Researcher: The target is a SAM-dependent methyltransferase from Gammaproteobacteria.
Target sequence: MELRCNLLASLLDDLDEERKLTVFDAGSATPETVEFFSNYKCRLHFSDLFSREALGCLEGELTEAELLNHFQELLSFPTSTSFDVCLLWDVLNYLNEPALNAFTKVLSRYLNSDTRIHGFATLKPSTPFPNQVFSLVKINTLKLKTRSAAQFPYYLHSQLTLNNTLSGMKVGKATLLANGLLEISFNKIPDH
Starting binder sequence: QNSYIKQFSIWLFGKKDDDDDDDDDDIDASESKLKVKVKNDEERKEVIELLEELLKVIKKIEKKNDDYKEYYKQFIKMIEDMINKLKKQ

Computed backbone of the complex, before any changes:
């Protein structure tokens, strides 16, 4: 299934093909996304935050310190890493509020004020939550493929909840898509 | 623990760039990562299929990139070695 994403396109439209980029993809390595970014000088990182290793332990009660350690291990980048692009897909919808806060605390260490941060959310509880792998085919076009793995809890977060819970970033622009997904950009902000 | 592709990172060099030939900026296999963990035969089969698809794309990129051909050949070998290891399990 293909999905048109005009907000993502607007975030990527002015990327310089000659400038070295550092890119974070929260999902699995896909051939489409690798091929898309092969047109750029870039270092592309996939951390597969949708795996049972990443999400399975979150169904239990974890302390803040345990959550921070968990995401620090999953996001173990060189200390000087600064991302130009972060593709979150719908990973935030797999994270309860303590996990949202811990994930973004760790990620924000690798963000700068110019980082293009993009993701999705679901607006309605009645909307089916297909377990989807997102891949970037063209600047304005994503491919969605259903995962064969078991689904994890899926949390609907309001904009107010996101802005109160996320660390180092806040909701920027949002666009409603035809399939009921909300396409969201985020802006880096200083932590308090 | 039990994950498909736990980490994957790759350098991509875009269209041809002849401005900067800096020998101090070494890129080798240690800067690229491929870590895989599977817990059962279903996961192993799915990872092998994904790695084979990735291999096709990376071989296409390698053929189009004369300046970094040796880097991509080393990365291709890393993926091929992982596929062979998984098939032996």
């Amino acid at each position: 299934m293909e999905l048109r994403c005009n907000l993502l396109a607007s975030l990527l439209d002015d990327l310089d093909e000659e400038r070295k980029l550092t890119v974070f993809d929260a999902g699995s390595a896909t051939p489409e996304t690798v091929e898309f970014f092969s047109n750029y000088k870039c270092r592309l990182h996939f951390s597969d935050l949708f795996s049972r290793e990443a999400l399975g332990c979150l169904e239990g009660e974890l302390t803040e310190a345990e959550l921070l350690n968990h995401f620090q291990e999953l996001l173990s980048f060189p200390t000087s890493t600064s991302f130009d692009v972060c593709l979150l897909w719908d990973v935030l919808n797999y994270l309860n509020e303590p996990a949202l806060n811990a994930f973004t605390k760790v990620l924000s260490r690798y963000l700068n004020s110019d980082t293009r941060i993009h993701g999705f959310a679901t607006l309605k509880p009645s909307t089916p939550f297909p377990n989807q792998v997102f891949s970037l085919v063209k600047i304005n076009t994503l491919k969605l493929k259903t995962r064969s793995a078991a689904q994890f809890p899926y949390y609907l977060h309001s904009q107010l909840t996101l802005n109160n819970t996320l660390s180092g970033m806040k909701v920027g622009k949002a666009t409603l898509l035809a399939n009921g997904l909300l396409e969201i950009s985020f802006n880096k902000i200083p932590d308090h | 623990q039990n994950s498909y592709i736990k980490q994957f990172s790759i350098w991509l060099f875009g269209k041809k760039d002849d401005d900067d030939d800096d020998d101090d900026d070494d890129i080798d296999a240690s800067e690229s990562k491929l870590k895989v963990k599977v817990k059962n035969d279903e996961e192993r089969k799915e990872v092998i299929e994904l790695l084979e698809e990735l291999l096709k794309v990376i071989k296409k990129i390698e053929k189009k990139n004369d300046d970094y051909k040796e880097y991509y050949k080393q990365f291709i070998k890393m993926i091929e070695d992982m596929i062979n290891k998984l098939k032996k399990q």
Every structure here is modelled, and every verdict on binding is a computed prediction from a score of the modelled interface, not a measurement.

Researcher: The first candidate carries two mutations, E to D at position 31 and L to Q at position 54. Do they give this binder better predicted affinity for the target than the starting design has?

Modeller: In the starting design, the backbone of binder E31 hydrogen-bonds to target R43, and binder L54 sits against target A29, T30 and P31. The answer is no: the predicted affinity is far poorer, so the starting design stays the best so far. The model doesn't settle on a trustworthy placement for this candidate, so its new contacts can't be read. A likely contributor is Q54, which puts a polar side chain where a greasy one lay against A29 and P31, but D31 changes at the same time and the two can't be separated.

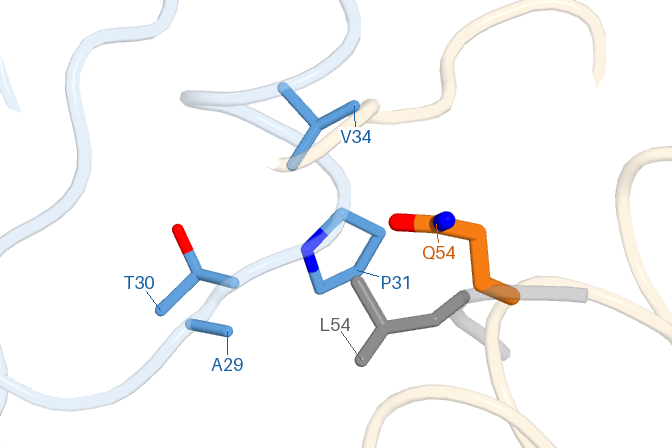
Close-up of L54Q laid onto the earlier design's pose, with the old side chain gray, the new one orange and target residues A29, T30, P31 and V34 blue. In every panel, a dashed line is a polar contact in that particular model; some don't hold up in repeat predictions, and the text doesn't count them.

Researcher: Next, Q to G at position 1 and S to E at position 32, again on the starting design. How is predicted binding affected?

Modeller: Neither Q1 nor S32, both in binder loops, has a steady contact with the target beforehand. The predicted effect is positive, and this candidate becomes the best design so far, so G1 and E32 are carried forward. E32 now forms a salt bridge with target R43, while G1 only grazes the target around F50 and R147. Elsewhere, binder I10 gains packing on L44 and K33 a hydrogen bond to S76, though E31 loses its backbone hydrogen bond to R43. The opposite charges of E32 and R43 offer the plainest explanation, but G1 arrives with E32, so the credit stays shared.

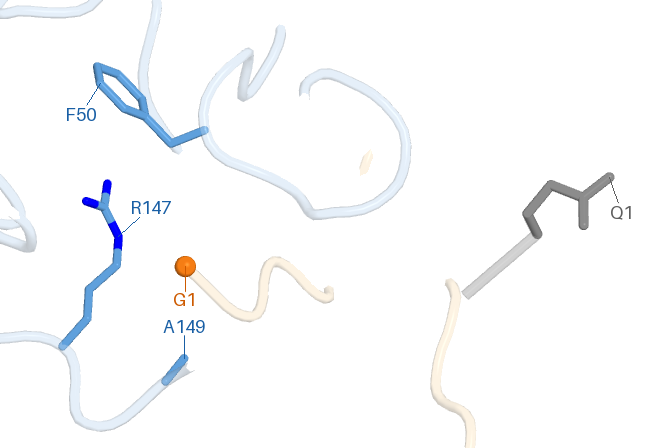
Close-up of Q1G, with the old binder laid onto the new pose and target residues F50, R147 and A149 drawn.

Researcher: Now N to Y at position 2 and L to F at position 50. Is this candidate expected to keep, gain or lose binding?

Modeller: Before the change, N2 lightly touches target R147 and A149, and L50, on the first helix, makes only slight contact with S28, A29 and P31. The candidate is likely to lose binding, so the best design so far is unchanged. Yet both new side chains find partners: Y2 rests on V133 and K145, and F50 on A29, T30 and P31. Meanwhile binder L54 gives up A29 and T30 and turns to V34. Perhaps the bulkier F50 displaces L54 from a surface it already fills, so the new contacts partly replace old ones.

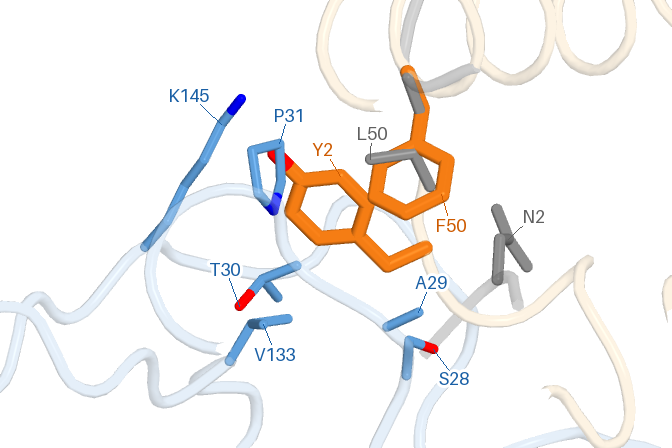
Close-up of N2Y and L50F, with the old binder laid onto the new pose and target residues S28, A29, T30, P31, V133 and K145 drawn.

Researcher: What do K to D at position 39 and E to D at position 43 do to the predicted affinity?

Modeller: Both binder residues face target R52. K39 lies along it despite the matching positive charge, and E43 forms a salt bridge with it. The change does nothing meaningful: predicted affinity holds steady, and the best design so far stays. Neither new aspartate keeps a steady contact, and binder S9 also loses its packing on H45. One possible reading is that shedding the like charge of K39 offsets losing the E43 salt bridge.

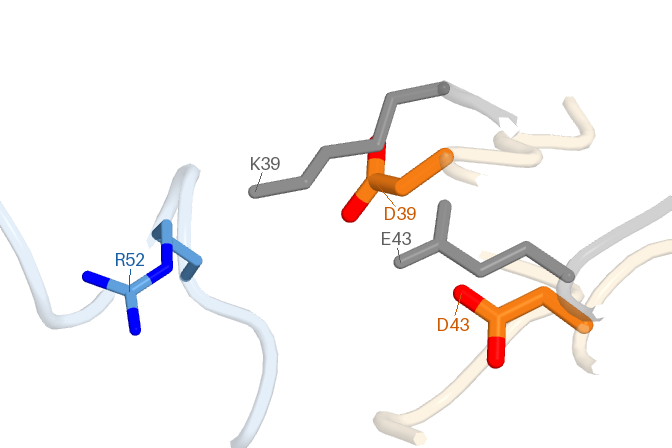
Close-up of K39D and E43D, with target residue R52 drawn.

Researcher: Take S to A at position 3 and G to S at position 14. Is the predicted affinity better than that of the best design so far?

Modeller: S3 hydrogen-bonds to target D48 and packs on S51, while G14 pairs backbone to backbone with S38 and Y40. No, the predicted affinity is about equal, and neither mutation is carried forward. A3 has no steady contact, and S14 packs on Y40 in place of the backbone pairing. In return, binder K6 gains backbone pairing with D48, and F13 packs on K41. These gains may balance the losses.

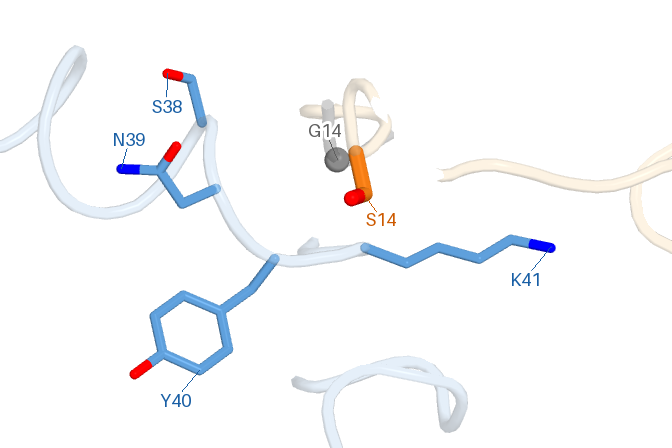
Close-up of G14S, with target residues S38, N39, Y40 and K41 drawn.

Researcher: How is predicted binding affected by D to N at position 24 together with E to A at position 32?

Modeller: Both acids form salt bridges in the best design so far, D24 with target K20 and E32 with target R43. The predicted effect is negative, so both acids stay. N24 and A32 merely brush those same partners. Binder S9 gains a hydrogen bond to H45, and the backbone of E31 regains one to R43, but these don't make up the difference. Both mutations remove a negative charge facing a positive one, which probably explains the loss, though not how it divides between them.

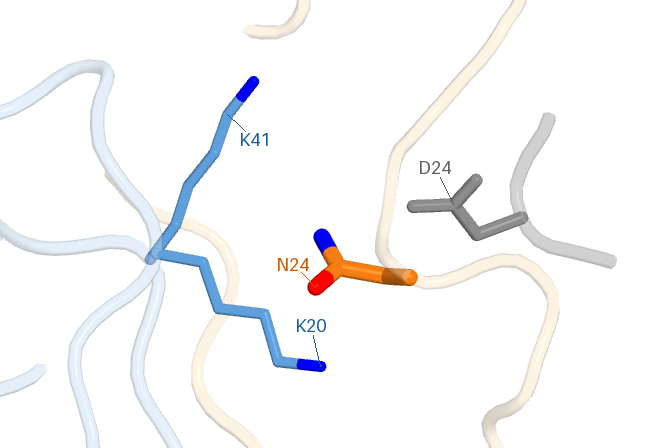
Close-up of D24N, with target residues K20 and K41 drawn.

Researcher: What about F to G at position 13 and L to I at position 54? Is binding expected to be kept, gained or lost?

Modeller: F13, in a loop, has only light contact with target Y40 and K41. L54 packs on A29, T30 and P31. The candidate is likely to gain binding and becomes the best design so far, so G13 and I54 join G1 and E32. The direct contacts hardly change: G13 still grazes the same two residues, and I54 covers the same three. Around them, binder K6 gains backbone pairing with D48 and W11 packs on K41, while G14 loses its pairing with S38 but keeps Y40. The contacts don't show which mutation matters more.

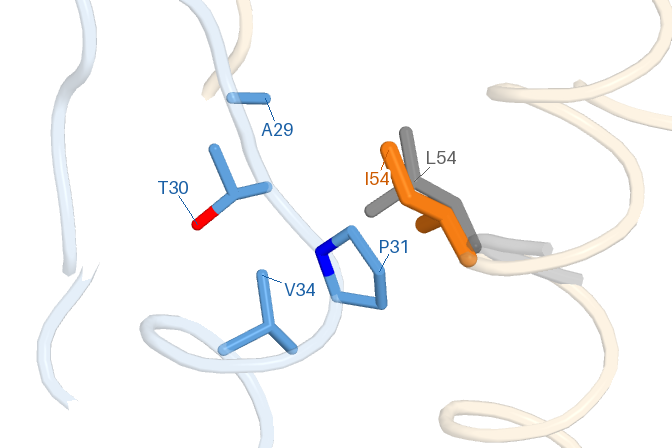
Close-up of L54I, with target residues A29, T30, P31 and V34 drawn.

Researcher: On that new best design, what do L to D at position 50 and K to R at position 60 do to the predicted affinity?

Modeller: L50 lightly touches target S28, A29 and P31, and K60 forms a salt bridge with E35. The pair lowers the predicted affinity, and the best design so far stays. R60 keeps the salt bridge, D50 has no steady contact, and binder L12 loses its packing on C42. A charged side chain suits the surroundings of A29 and P31 poorly, so D50 is the likelier culprit, but this candidate alone can't prove it.

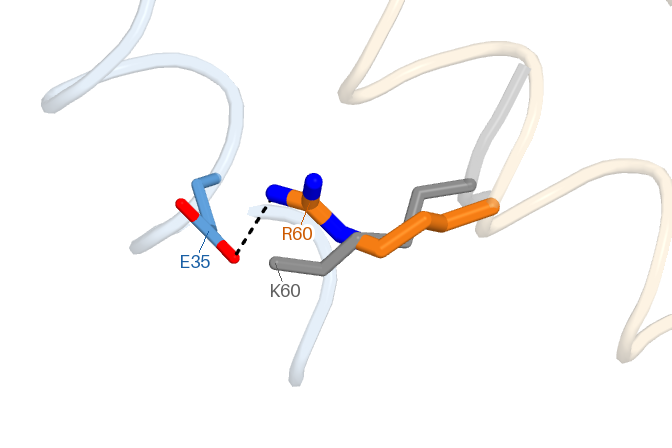
Close-up of K60R, with target residue E35 drawn.

Researcher: Does N to G at position 2 with K to E at position 37 give better predicted affinity than the best design so far?

Modeller: N2 now has no steady contact, and K37 packs on target E53. No, predicted affinity is about equal, so both original residues stay. G2 only skims R147. E37 looks busier: it forms a salt bridge with R52, packs on it, and its side chain hydrogen-bonds to the backbone of R52 and E53. Binder K6 also gains a salt bridge with E53. The contacts don't explain why so much new polar bonding brings no predicted gain.

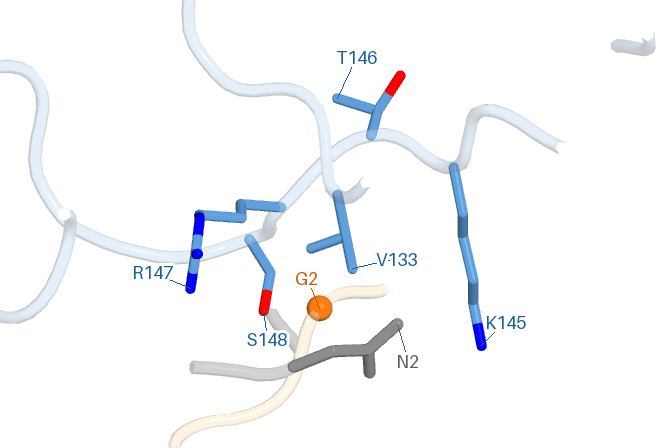
Close-up of N2G, with target residues V133, K145, T146, R147 and S148 drawn.

Researcher: How is predicted binding affected by D to E at position 25 and, once more, K to R at position 60?

Modeller: D25 has no steady contact, and K60 holds its salt bridge with target E35. Predicted binding isn't really affected, and the best design so far stands. E25 still touches nothing steadily, R60 keeps the bridge to E35, and binder K6 gains one with E53. Each mutation preserves its residue's charge, which fits the steady result.

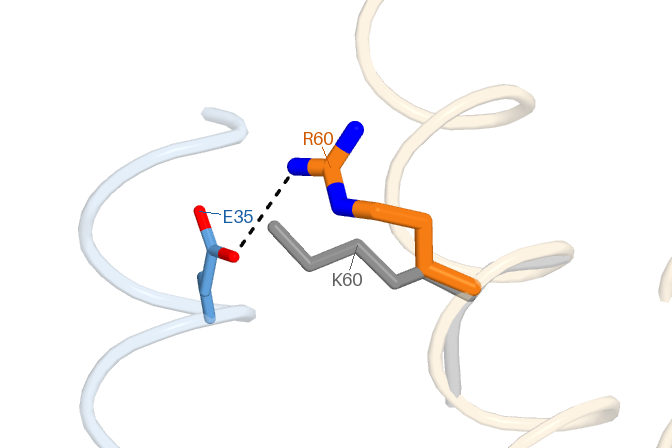
Close-up of K60R, with target residue E35 drawn.

Researcher: And N to G at position 2 with K to Q at position 73? Should this candidate keep, gain or lose binding?

Modeller: Neither N2 nor K73, on the second helix, has a steady contact with the target. The candidate is likely to keep its binding, without improving on the best design so far. G2 just reaches R147 and S148, Q73 touches nothing steadily, and K6 again gains a salt bridge with E53. Two positions with so little contact probably have little to lose.

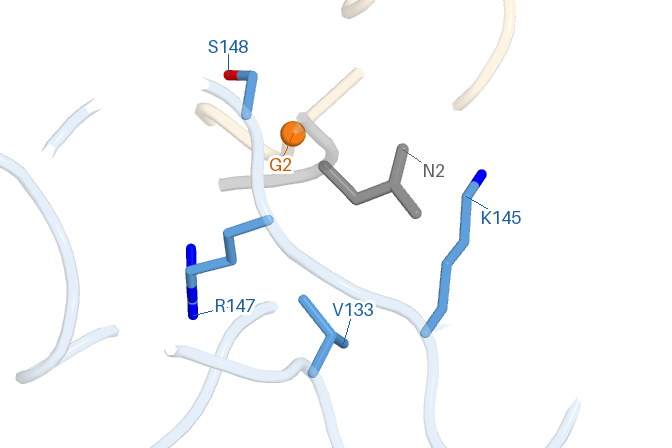
Close-up of N2G, with target residues V133, K145, R147 and S148 drawn.

Researcher: What do G to L at position 13 and I to L at position 61 do to the predicted affinity?

Modeller: G13 lightly touches target Y40 and K41, and I61 packs on S38. Together the mutations lower the predicted affinity, so G13 and I61 stay. Both leucines meet the same target residues as before. The losses lie elsewhere: the side chain of binder Q7 no longer hydrogen-bonds to the backbone of L74, and W11 leaves K41. A bulkier side chain at position 13 may disturb its surroundings, but I61L could contribute too.

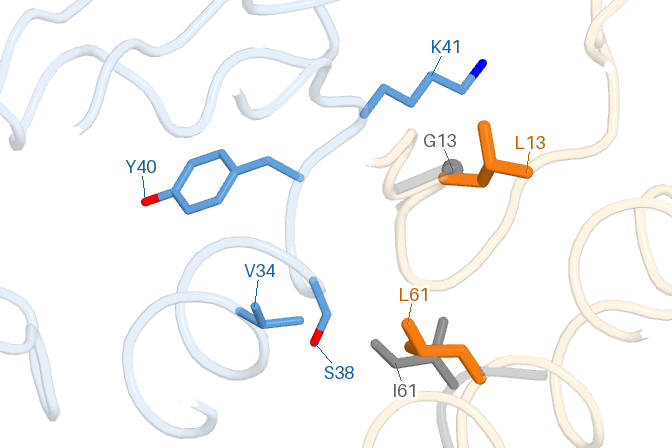
Close-up of I61L and G13L, with target residues V34, S38, Y40 and K41 drawn.

Researcher: Does S to D at both position 3 and position 9 improve the predicted affinity over the best design so far?

Modeller: S3 has no steady contact in this design, and S9, on the first strand, only lightly meets target L44 and H45. No, the predicted affinity is poorer, and both serines stay. D9 does pack on H45 and form a salt bridge with R43, but E32 loses its own bridge to R43. K33 loses its hydrogen bond to the backbone of S76 and ends up near R43, a like charge, and Q7 loses L74. K6 gains a bridge to E53, while D3 touches nothing steadily. Most likely D9 competes with E32 for the same arginine.

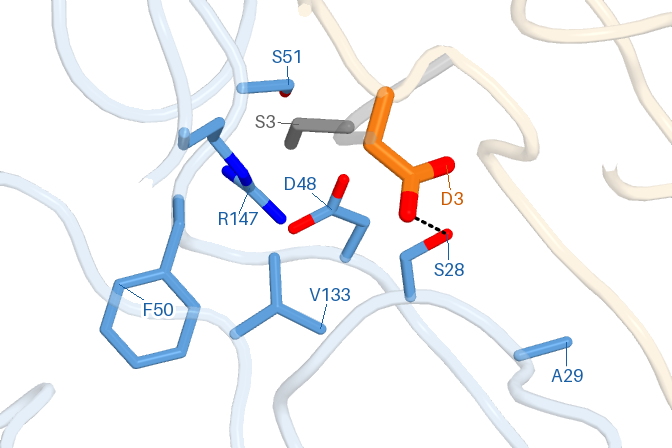
Close-up of S3D, with target residues S28, A29, D48, F50, S51, V133 and R147 drawn.

Researcher: How is predicted binding affected when N to G at position 2 is combined with D to E at position 25?

Modeller: Both starting residues lack steady contacts. Predicted binding isn't really affected, and the best design so far remains. G2 skims R147 and S148, while E25 now packs on target K20 and forms a salt bridge with it. That bridge suits the charges, but may add little where D24 already faces K20.

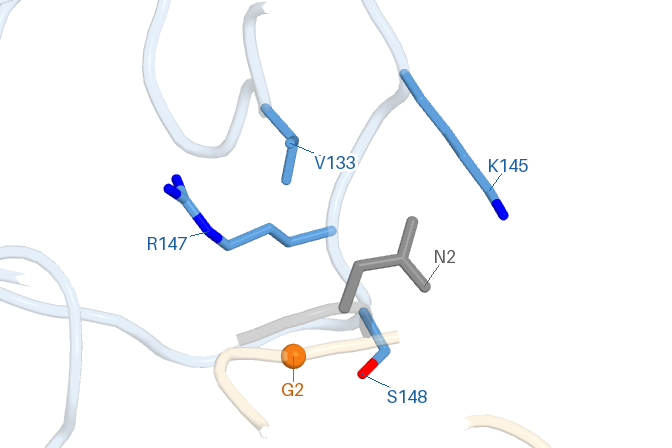
Close-up of N2G, with target residues V133, K145, R147 and S148 drawn.

Researcher: Consider E to D at position 53 of the binder and I to F at position 61. Is binding expected to be kept, gained or lost?

Modeller: Binder E53 packs on target P31, and I61 packs on S38. The candidate is likely to keep its binding, so the best design so far is unchanged. D53 and F61 retain those contacts, and binder V57 adds packing on V34. Retaining the acid at 53 and an apolar side chain at 61 fits the steady result.

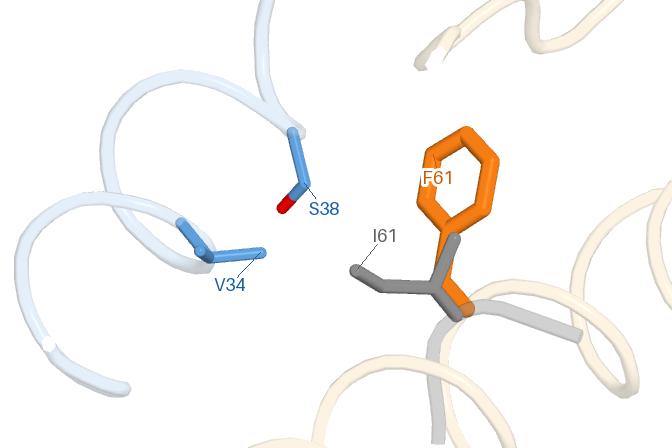
Close-up of I61F, with target residues V34 and S38 drawn.

Researcher: Which design stands at the end, and what does it carry?

Modeller: The best overall is the candidate that brought in G13 and I54 on top of G1 and E32. Its predicted binding is far better than the starting design's.
Final binder sequence: GNSYIKQFSIWLGGKKDDDDDDDDDDIDASEEKLKVKVKNDEERKEVIELLEEILKVIKKIEKKNDDYKEYYKQFIKMIEDMINKLKKQ

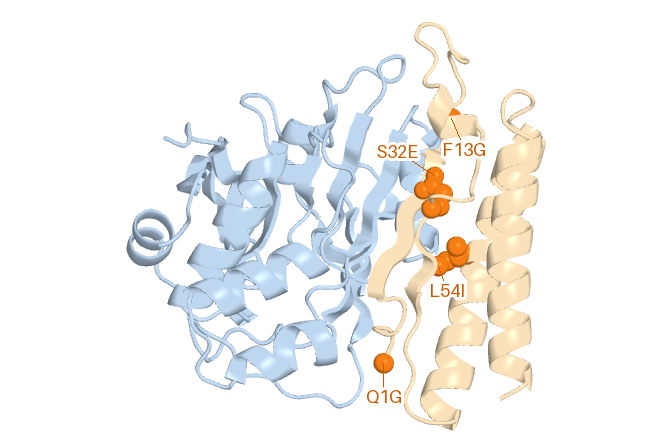
The whole final complex, with the target pale blue, the binder pale orange, and the side chains that differ from the start as orange spheres.

Researcher: So what does this target want from a binder?

Modeller: The predictions favor a first strand that pairs along the target's C42 to F46 strand, with F8, I10 and L12 supplying apolar packing and W11 lying over K20, K41 and R43. None of those four is mutated here, so their importance is inferred from contacts alone.

On the first helix, position 54 favors an aliphatic side chain against A29, T30 and P31. L and I both serve, while Q appears in the candidate that fares far worse. At neighboring position 50, L looks safest, since F and D both sit in weaker pairs. Position 60 wants a positive charge for E35, and R keeps that bridge. Position 61 holds steady as I or F beside S38.

In the loops, acids suit 24 and 32, facing K20 and R43. E32 arrives with a predicted gain and leaves with a predicted loss, though never alone. A small residue seems preferable at 13, again only from paired mutations.

What to avoid is a polar side chain at 54, a charge at 50, and probably a second acid at 9 competing for R43. Positions 2, 25, 37 and 73 tolerate the modest swaps tried, although Y at 2 belongs to a weaker pair. The broader lesson is that an added contact, even a salt bridge, earns no predicted gain if it replaces a good one, and sometimes none even when it doesn't.